# A nanobody and a Coat F domain-containing protein, mutation by mutation

Our target is a Coat F domain-containing protein from Caldanaerobius; the sequence used may be a single domain of it. Our binder is a nanobody, a single antibody domain that usually meets its target through three loops, CDR1, CDR2 and CDR3. Every structure and every outcome below is a computer prediction, not a laboratory result.

Target sequence: MTERELLVLQDQLSNEELLIKKFRSYANESSDPEIKDECNRIAQKHMNHFNMLMRHINSAAAQGQYGQGYMPQRMY

Starting design: QVQLQESGGGLVQPGGSLRLSCAASGTISSIYLLGWYRQAPGKERELVASISRLGITLYAESVEGRFTISRDNVKNTLYLQMNSLKPEDTAMYYCRDIFRGSWGQGTQVTVSS

Residues are numbered sequentially along each chain. How does the starting design sit on the target? The model cannot place it with confidence, so we begin without a trustworthy list of contacts. Each trial applies its mutations to the current lead, which at first is this starting design.

## Trial 1: L54->A / G55->W

CDR2 carries a leucine and a glycine side by side. What happens if L54->A trims the first and G55->W turns the second into a large aromatic residue?

Result: the pair is less likely to bind, by the model, so the starting design remains the current lead. Neither version has a reliable pose, so no contact can be blamed. The chemical change is plain enough: greasy bulk leaves position 54 and arrives at 55, where there was no side chain. Which mutation matters more, the trial cannot say.

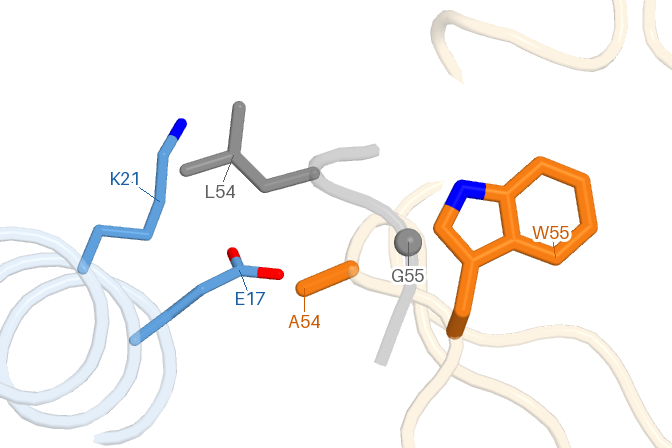
Close-up of L54->A and G55->W, with the old side chains gray, the new ones orange and the target's E17 and K21 blue. The close-ups each come from a single predicted structure, whose polar contacts are dashed; only those that persist from model to model count as bonds in the text.

## Trial 2: Y32->N / F99->L

Now two aromatic residues, one in CDR1 and one in CDR3. Does the binder need them, or will polar asparagine at 32 and aliphatic leucine at 99 serve?

Result: predicted binding is essentially unchanged, and the current lead stays as it is. Again there is no confident pose before or after, so the contacts offer no explanation. Nor does a tie show that either position is unimportant, since two effects could cancel.

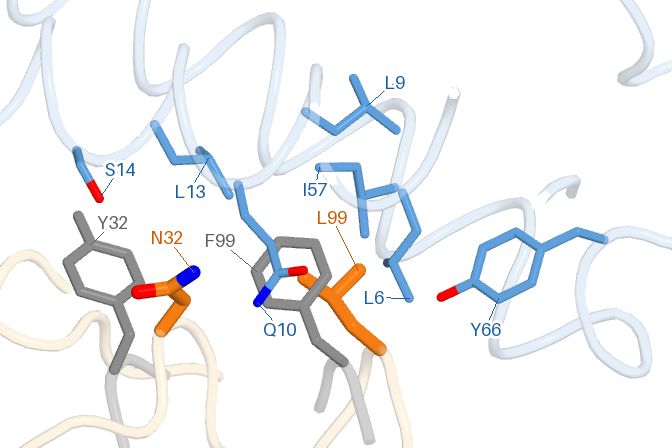
Close-up of F99->L and Y32->N, with the target's L6, L9, Q10, L13, S14, I57 and Y66 drawn.

## Trial 3: S52->A / I56->T

Back to CDR2. S52->A removes a hydroxyl, while I56->T swaps a purely greasy side chain for one that can also hydrogen-bond. Which way does the prediction move?

Result: this version is predicted to bind better and becomes the current lead. A usable pose now appears. In it, binder A52 rests against target F50. Binder T56 lies against target E17 and F50, and hydrogen-bonds to E17 through both its backbone and its side chain. Threonine's mix of polar and nonpolar character plausibly suits that pair of neighbors, though the two mutations arrived together and share the credit.

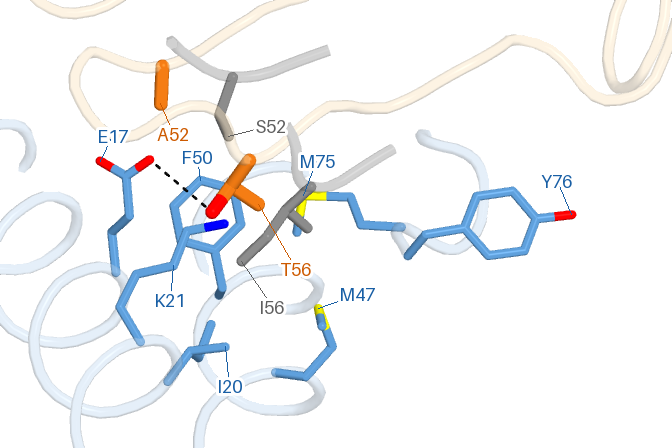
Close-up of I56->T and S52->A, with the target's E17, I20, K21, M47, F50, M75 and Y76 drawn.

## Trial 4: L54->N / T57->F

In the current lead, what would CDR2 do with a polar asparagine at 54 and a large phenylalanine at 57?

Result: predicted binding is sharply reduced, and the mutations are dropped. In the lead, binder L54 makes a backbone hydrogen bond to target E17 and nestles against E17, L18 and K21; T57 has no lasting contact. With both changes, the confident pose is gone. Asparagine is more polar than leucine and probably makes a poorer partner for L18, but the phenylalanine may contribute to the loss.

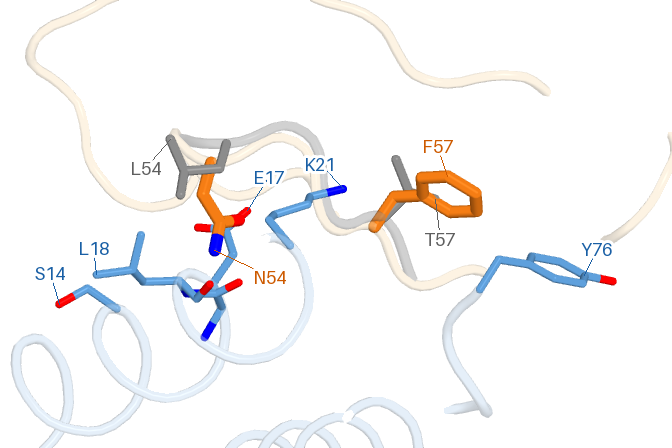
Close-up of L54->N and T57->F laid onto the earlier design's pose, with the target's S14, E17, L18, K21 and Y76 drawn.

## Trial 5: T56->K / F99->E

Charge is next: a positive lysine in CDR2 at 56 and a negative glutamate in CDR3 at 99. Can this interface absorb both?

Result: the model makes this variant much less likely to bind, and the current lead is kept. Before the change, T56 holds target E17 and touches F50, while F99 lies among target L6, L9, Q10, L13 and I57. Afterwards no pose is trusted. A charged glutamate is probably a poor match for that mostly greasy group, yet lysine's share of the damage is unknown.

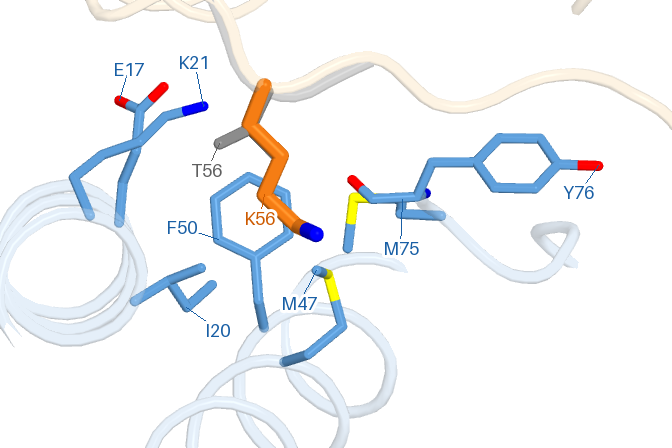
Close-up of T56->K laid onto the earlier design's pose, with the target's E17, I20, K21, M47, F50, M75 and Y76 drawn.

## Trial 6: T56->L / F99->L

The same two positions, now both leucine. Is threonine's side-chain hydrogen bond worth more than extra greasy surface, and does position 99 need an aromatic ring?

Result: the double mutant is predicted to strengthen binding and is the new current lead. L56 gives up the side-chain hydrogen bond to target E17 but keeps the backbone one, and adds I20 and M47 to its contacts with E17 and F50. L99 touches the same five target residues as F99 did. The pose also shifts: Y37 gains a hydrogen bond to N58, L54 a backbone one to K21, and L58 a contact with M47. Added nonpolar contact around 56 is a likely contributor, not a proven cause.

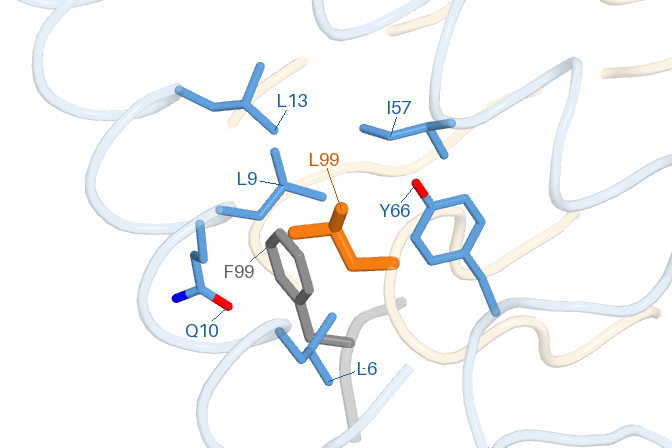
Close-up of F99->L, with the target's L6, L9, Q10, L13, I57 and Y66 drawn.

## Trial 7: A52->L / G101->N

Two small residues grow here: alanine to leucine in CDR2, glycine to asparagine in CDR3. Is there room?

Result: predicted binding falls steeply, so the lead is unchanged. Beforehand A52 only grazes target E17 and F50, and G101 only grazes Y70. Afterwards the confident pose has vanished. Light contact need not mean free space; the added size may not fit, at one position or both.

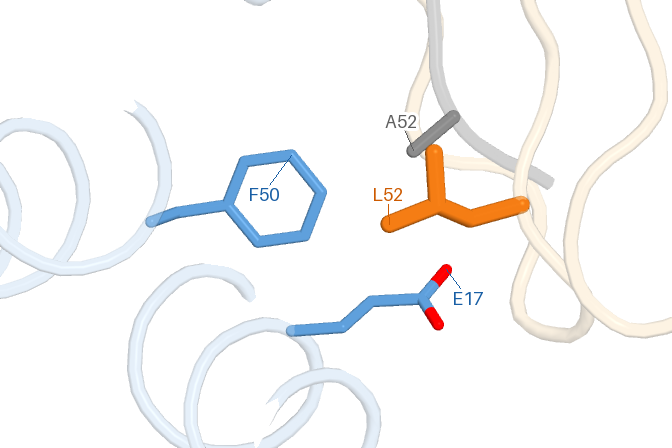
Close-up of A52->L, with the target's E17 and F50 drawn.

## Trial 8: L56->W / S102->V

If leucine works at 56, would a larger tryptophan work too? Alongside it, CDR3 exchanges polar serine for nonpolar valine at 102.

Result: the variant is predicted to bind worse and is set aside. Yet W56 retains every contact of L56: the backbone hydrogen bond to target E17, and packing against E17, I20, M47 and F50. Position 102 has no steady contact either way. Elsewhere, E44 gains Y70 and L58 loses M47. These contacts do not clearly explain the drop; tryptophan's bulk is one possibility.

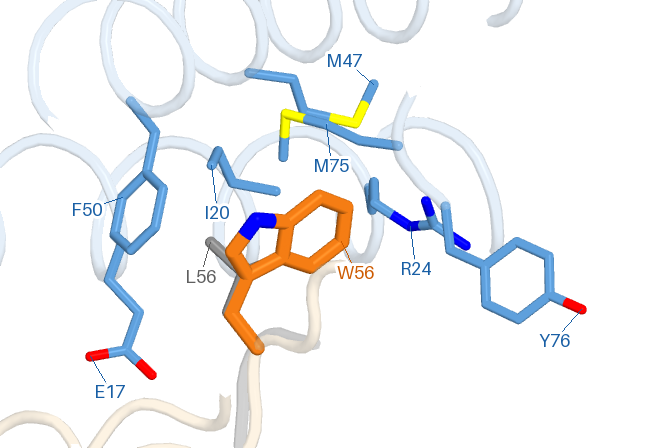
Close-up of L56->W, with the target's E17, I20, R24, M47, F50, M75 and Y76 drawn.

## Trial 9: Y32->F / R53->K

Y32->F in CDR1 removes only a hydroxyl, and R53->K in CDR2 keeps a positive charge. Do such conservative changes register?

Result: there is no meaningful change in predicted binding, and the current lead stays. Y32 starts out packed against target Q10, L13, S14 and E17, with side-chain hydrogen bonds to E17 and to the backbone of L13. F32 loses those bonds and the E17 contact but still covers Q10, L13 and S14. K53 grazes E17, whereas R53 also brushed Q10. Keeping the aromatic ring may preserve much of what position 32 offers, and A52 now leans on E17 as well.

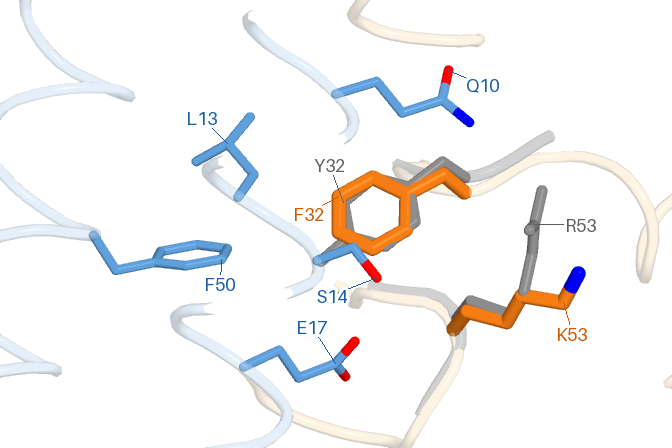
Close-up of Y32->F and R53->K, with the target's Q10, L13, S14, E17 and F50 drawn.

## Trial 10: Y32->F / L56->I

Phenylalanine again at 32, this time with isoleucine at 56. Does the exact shape of the greasy side chain in CDR2 matter?

Result: the prediction is a near tie, so the lead is not replaced. F32 again keeps target Q10, L13 and S14 without the hydrogen bonds. I56 holds its backbone bond to E17 and its contacts with E17, I20 and M47, exchanging F50 for K21. Leucine and isoleucine are similar in size and polarity, which fits the small effect.

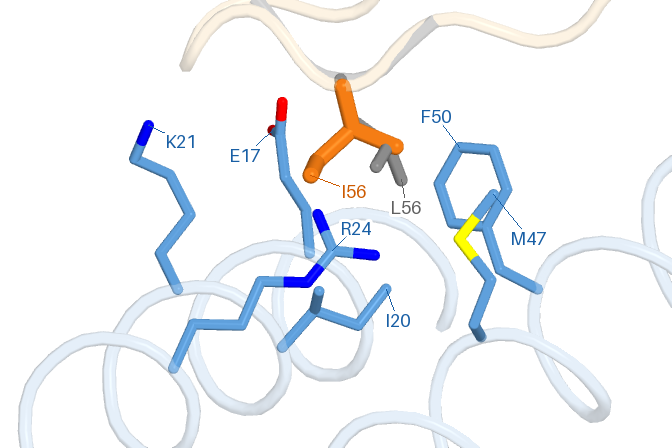
Close-up of L56->I, with the target's E17, I20, K21, R24, M47 and F50 drawn.

## Trial 11: A52->N / G101->L

Positions 52 and 101 return with their roles reversed: polar asparagine in CDR2, greasy leucine in CDR3. Does the swap help?

Result: the pair is far less likely to bind, by the model, and is not carried forward. The slight touches of A52 on target E17 and F50, and of G101 on Y70, give way to no dependable pose. Both residues are again larger than those they replace, so crowding is a reasonable suspicion, but we still cannot tell which one does the harm.

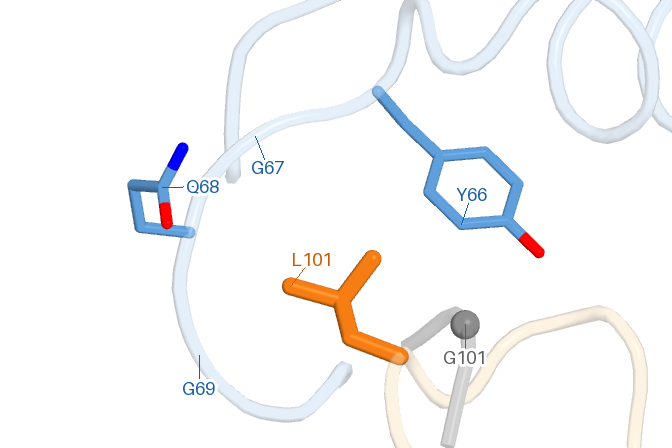
Close-up of G101->L, with the target's Y66, G67, Q68 and G69 drawn.

## Trial 12: L99->H / G101->E

Both mutations fall in CDR3: histidine, which can hydrogen-bond, at 99, and negative glutamate at 101. Can new polar contacts pay for lost greasy ones?

Result: predicted binding is reduced, and the current lead survives. H99 gains a hydrogen bond to target Q10 and touches L6 and L7, but gives up L9, L13 and I57. E101 only skims Y66, G67 and Q68. As the pose moves, R100 loses its salt bridge with E3 and L58 loses M47 and F50, despite new contacts from Y37, S50 and A52. Histidine's polarity probably suits the L9, L13 and I57 group less well than leucine does.

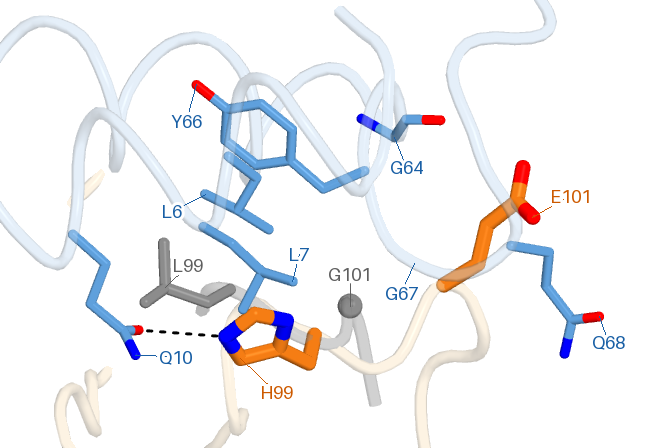
Close-up of L99->H and G101->E, the old binder laid onto the new pose, with the target's L6, L7, Q10, G64, Y66, G67 and Q68 drawn.

## Trial 13: T57->E / L58->I

At the end of CDR2, T57->E adds a negative charge and L58->I merely reshapes a greasy side chain. What should we expect?

Result: the model expects better binding, and this version takes over as the current lead. The contacts do not say why. T57 barely reached target M47, and E57 has no steady contact at all. I58 keeps M47 and F50 but loses M54. With the shifted pose, A52 settles against E17 while L99 leaves L6. The gain belongs to the pair.

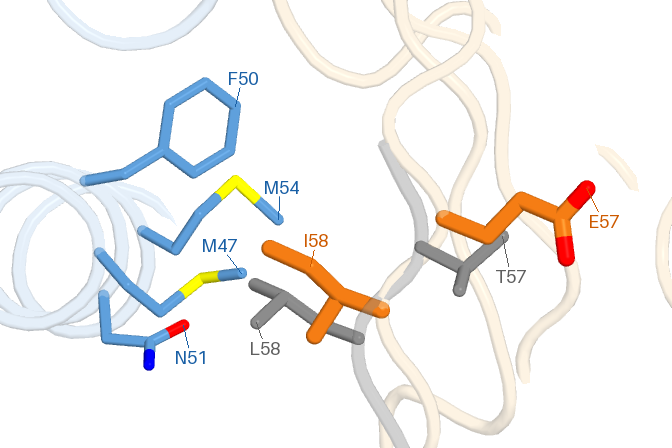
Close-up of L58->I and T57->E, with the target's M47, F50, N51 and M54 drawn.

## Trial 14: Y32->I / I58->L

Can an aliphatic residue replace the CDR1 tyrosine, while position 58 goes back to leucine?

Result: this combination is predicted to weaken binding, so the lead holds. Y32 had packed against target Q10, L13, S14 and E17, with side-chain hydrogen bonds to E17 and to the backbones of L13 and S14. I32 keeps only Q10. L58 regains M54, L99 regains L6, and R100 gains a hydrogen bond to Q10. Isoleucine has neither ring nor hydroxyl, a likely part of the loss, though the change at 58 is mixed in.

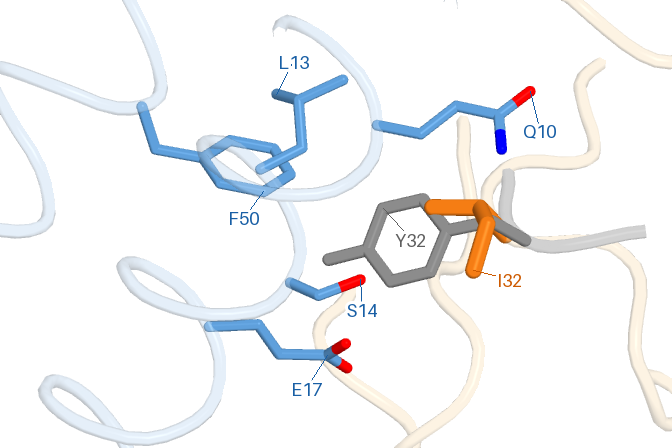
Close-up of Y32->I, with the target's Q10, L13, S14, E17 and F50 drawn.

## Trial 15: A52->K / R53->L

A52 now sits against the acidic target residue E17. Would a positive lysine there do better, with neighboring R53 turned into leucine?

Result: predicted binding drops heavily, and neither mutation is kept. The A52 contact with E17 and the faint touches of R53 on Q10 and E17 are replaced by no confident pose. Opposite charge alone evidently does not rescue the model's prediction; lysine's size may be the obstacle, but losing arginine could matter too.

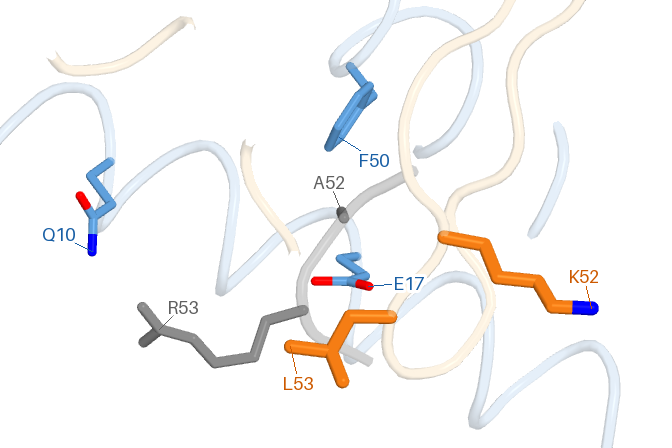
Close-up of R53->L and A52->K laid onto the earlier design's pose, with the target's Q10, E17 and F50 drawn.

## Trial 16: Y32->V / I58->W

A smaller aliphatic residue, valine, goes into CDR1, and a large tryptophan into CDR2 at 58. Could one offset the other?

Result: the model makes this variant less likely to bind, and the lead does not move. V32 keeps target Q10 and L13 but loses S14, E17 and all the tyrosine's hydrogen bonds. W58 trades M47 and F50 for M54. New bonds from R53 to E17 and from R100 to Q10 accompany the loss of Y37's bond to N58. Valine's smaller, nonaromatic side chain probably covers less of the site.

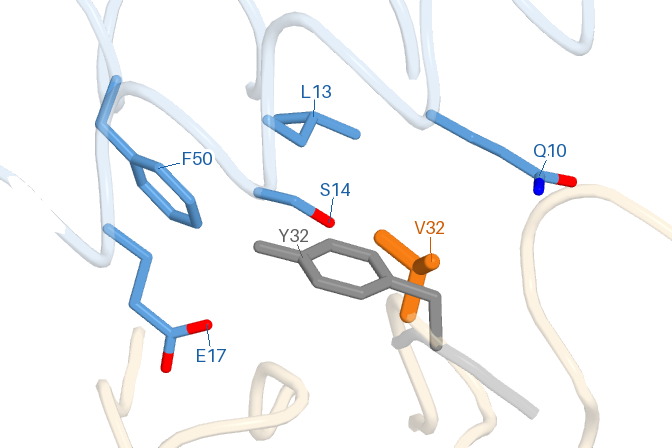
Close-up of Y32->V, with the target's Q10, L13, S14, E17 and F50 drawn.

## Trial 17: R53->A / L99->H

Histidine returns at 99, now with R53->A removing a positive charge from CDR2. Does it fare differently in this company?

Result: binding is predicted to be much worse, and the lead is retained. H99 packs against target L6 and Q10 and hydrogen-bonds to Q10, but loses L9, L13 and I57. A53 still grazes E17, no longer Q10, and Y32 loses its packing on E17. Once more, a polar side chain seems a weak substitute among those greasy residues, although R53->A may add to the fall.

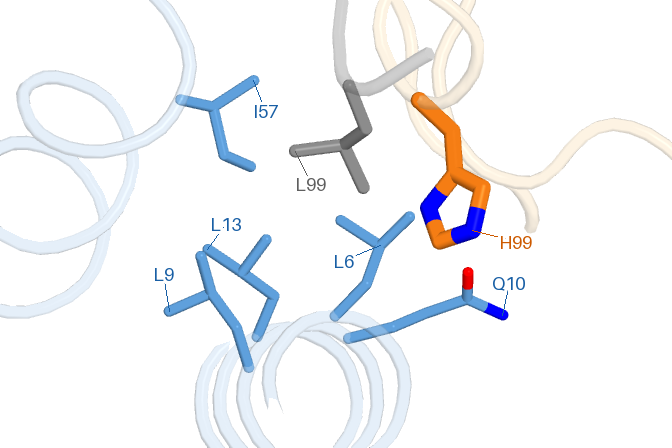
Close-up of L99->H, with the target's L6, L9, Q10, L13 and I57 drawn.

## The best design and what this target wants

The best design overall is the lead from trial 13. It differs from the start by S52->A, I56->L, T57->E, L58->I and F99->L, and is predicted to bind far better, with a moderately confident interface.

Final design: QVQLQESGGGLVQPGGSLRLSCAASGTISSIYLLGWYRQAPGKERELVASIARLGLEIYAESVEGRFTISRDNVKNTLYLQMNSLKPEDTAMYYCRDILRGSWGQGTQVTVSS

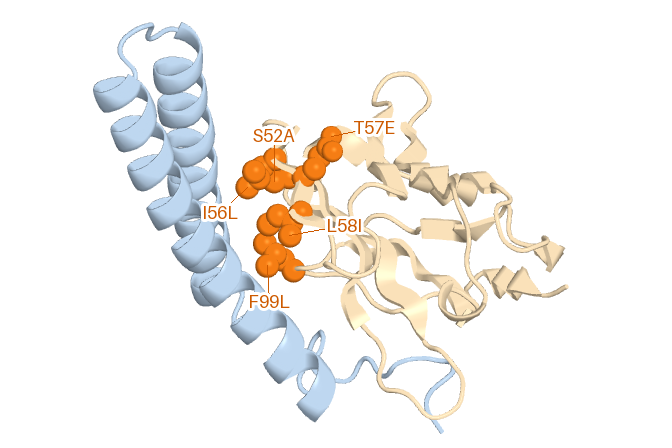
The whole final complex, with the target pale blue, the binder pale orange and the side chains that differ from the start shown as orange spheres.

What do the predictions favor? The site is a helical surface where greasy residues sit beside polar and charged ones, notably E17.

At 99, they favor a nonpolar side chain facing L9, L13 and I57. Leucine and phenylalanine both appear in leads; histidine and glutamate appear only in losing pairs. At 56, leucine is favored, isoleucine looks tolerable, and tryptophan and lysine sit in weaker variants.

At 32, an aromatic ring is the safer choice: phenylalanine roughly ties with tyrosine, while isoleucine and valine come with losses, each alongside a change at 58. At 58, leucine and isoleucine both serve in leads.

At 54, leucine is worth keeping for its contacts with E17, L18 and K21. Glycine at 55 makes a backbone hydrogen bond to E17 in the final pose, and its one replacement, tryptophan, came in a losing pair. R100 forms a salt bridge with E3, a reason to retain it, though it was never varied.

What should be avoided? Larger residues at 52 and 101 look risky: every one tried belonged to a losing pair, but none was tested alone. Glutamate at 57 belongs to the best design without a contact to explain it, so treat it as a lead to test, not a rule.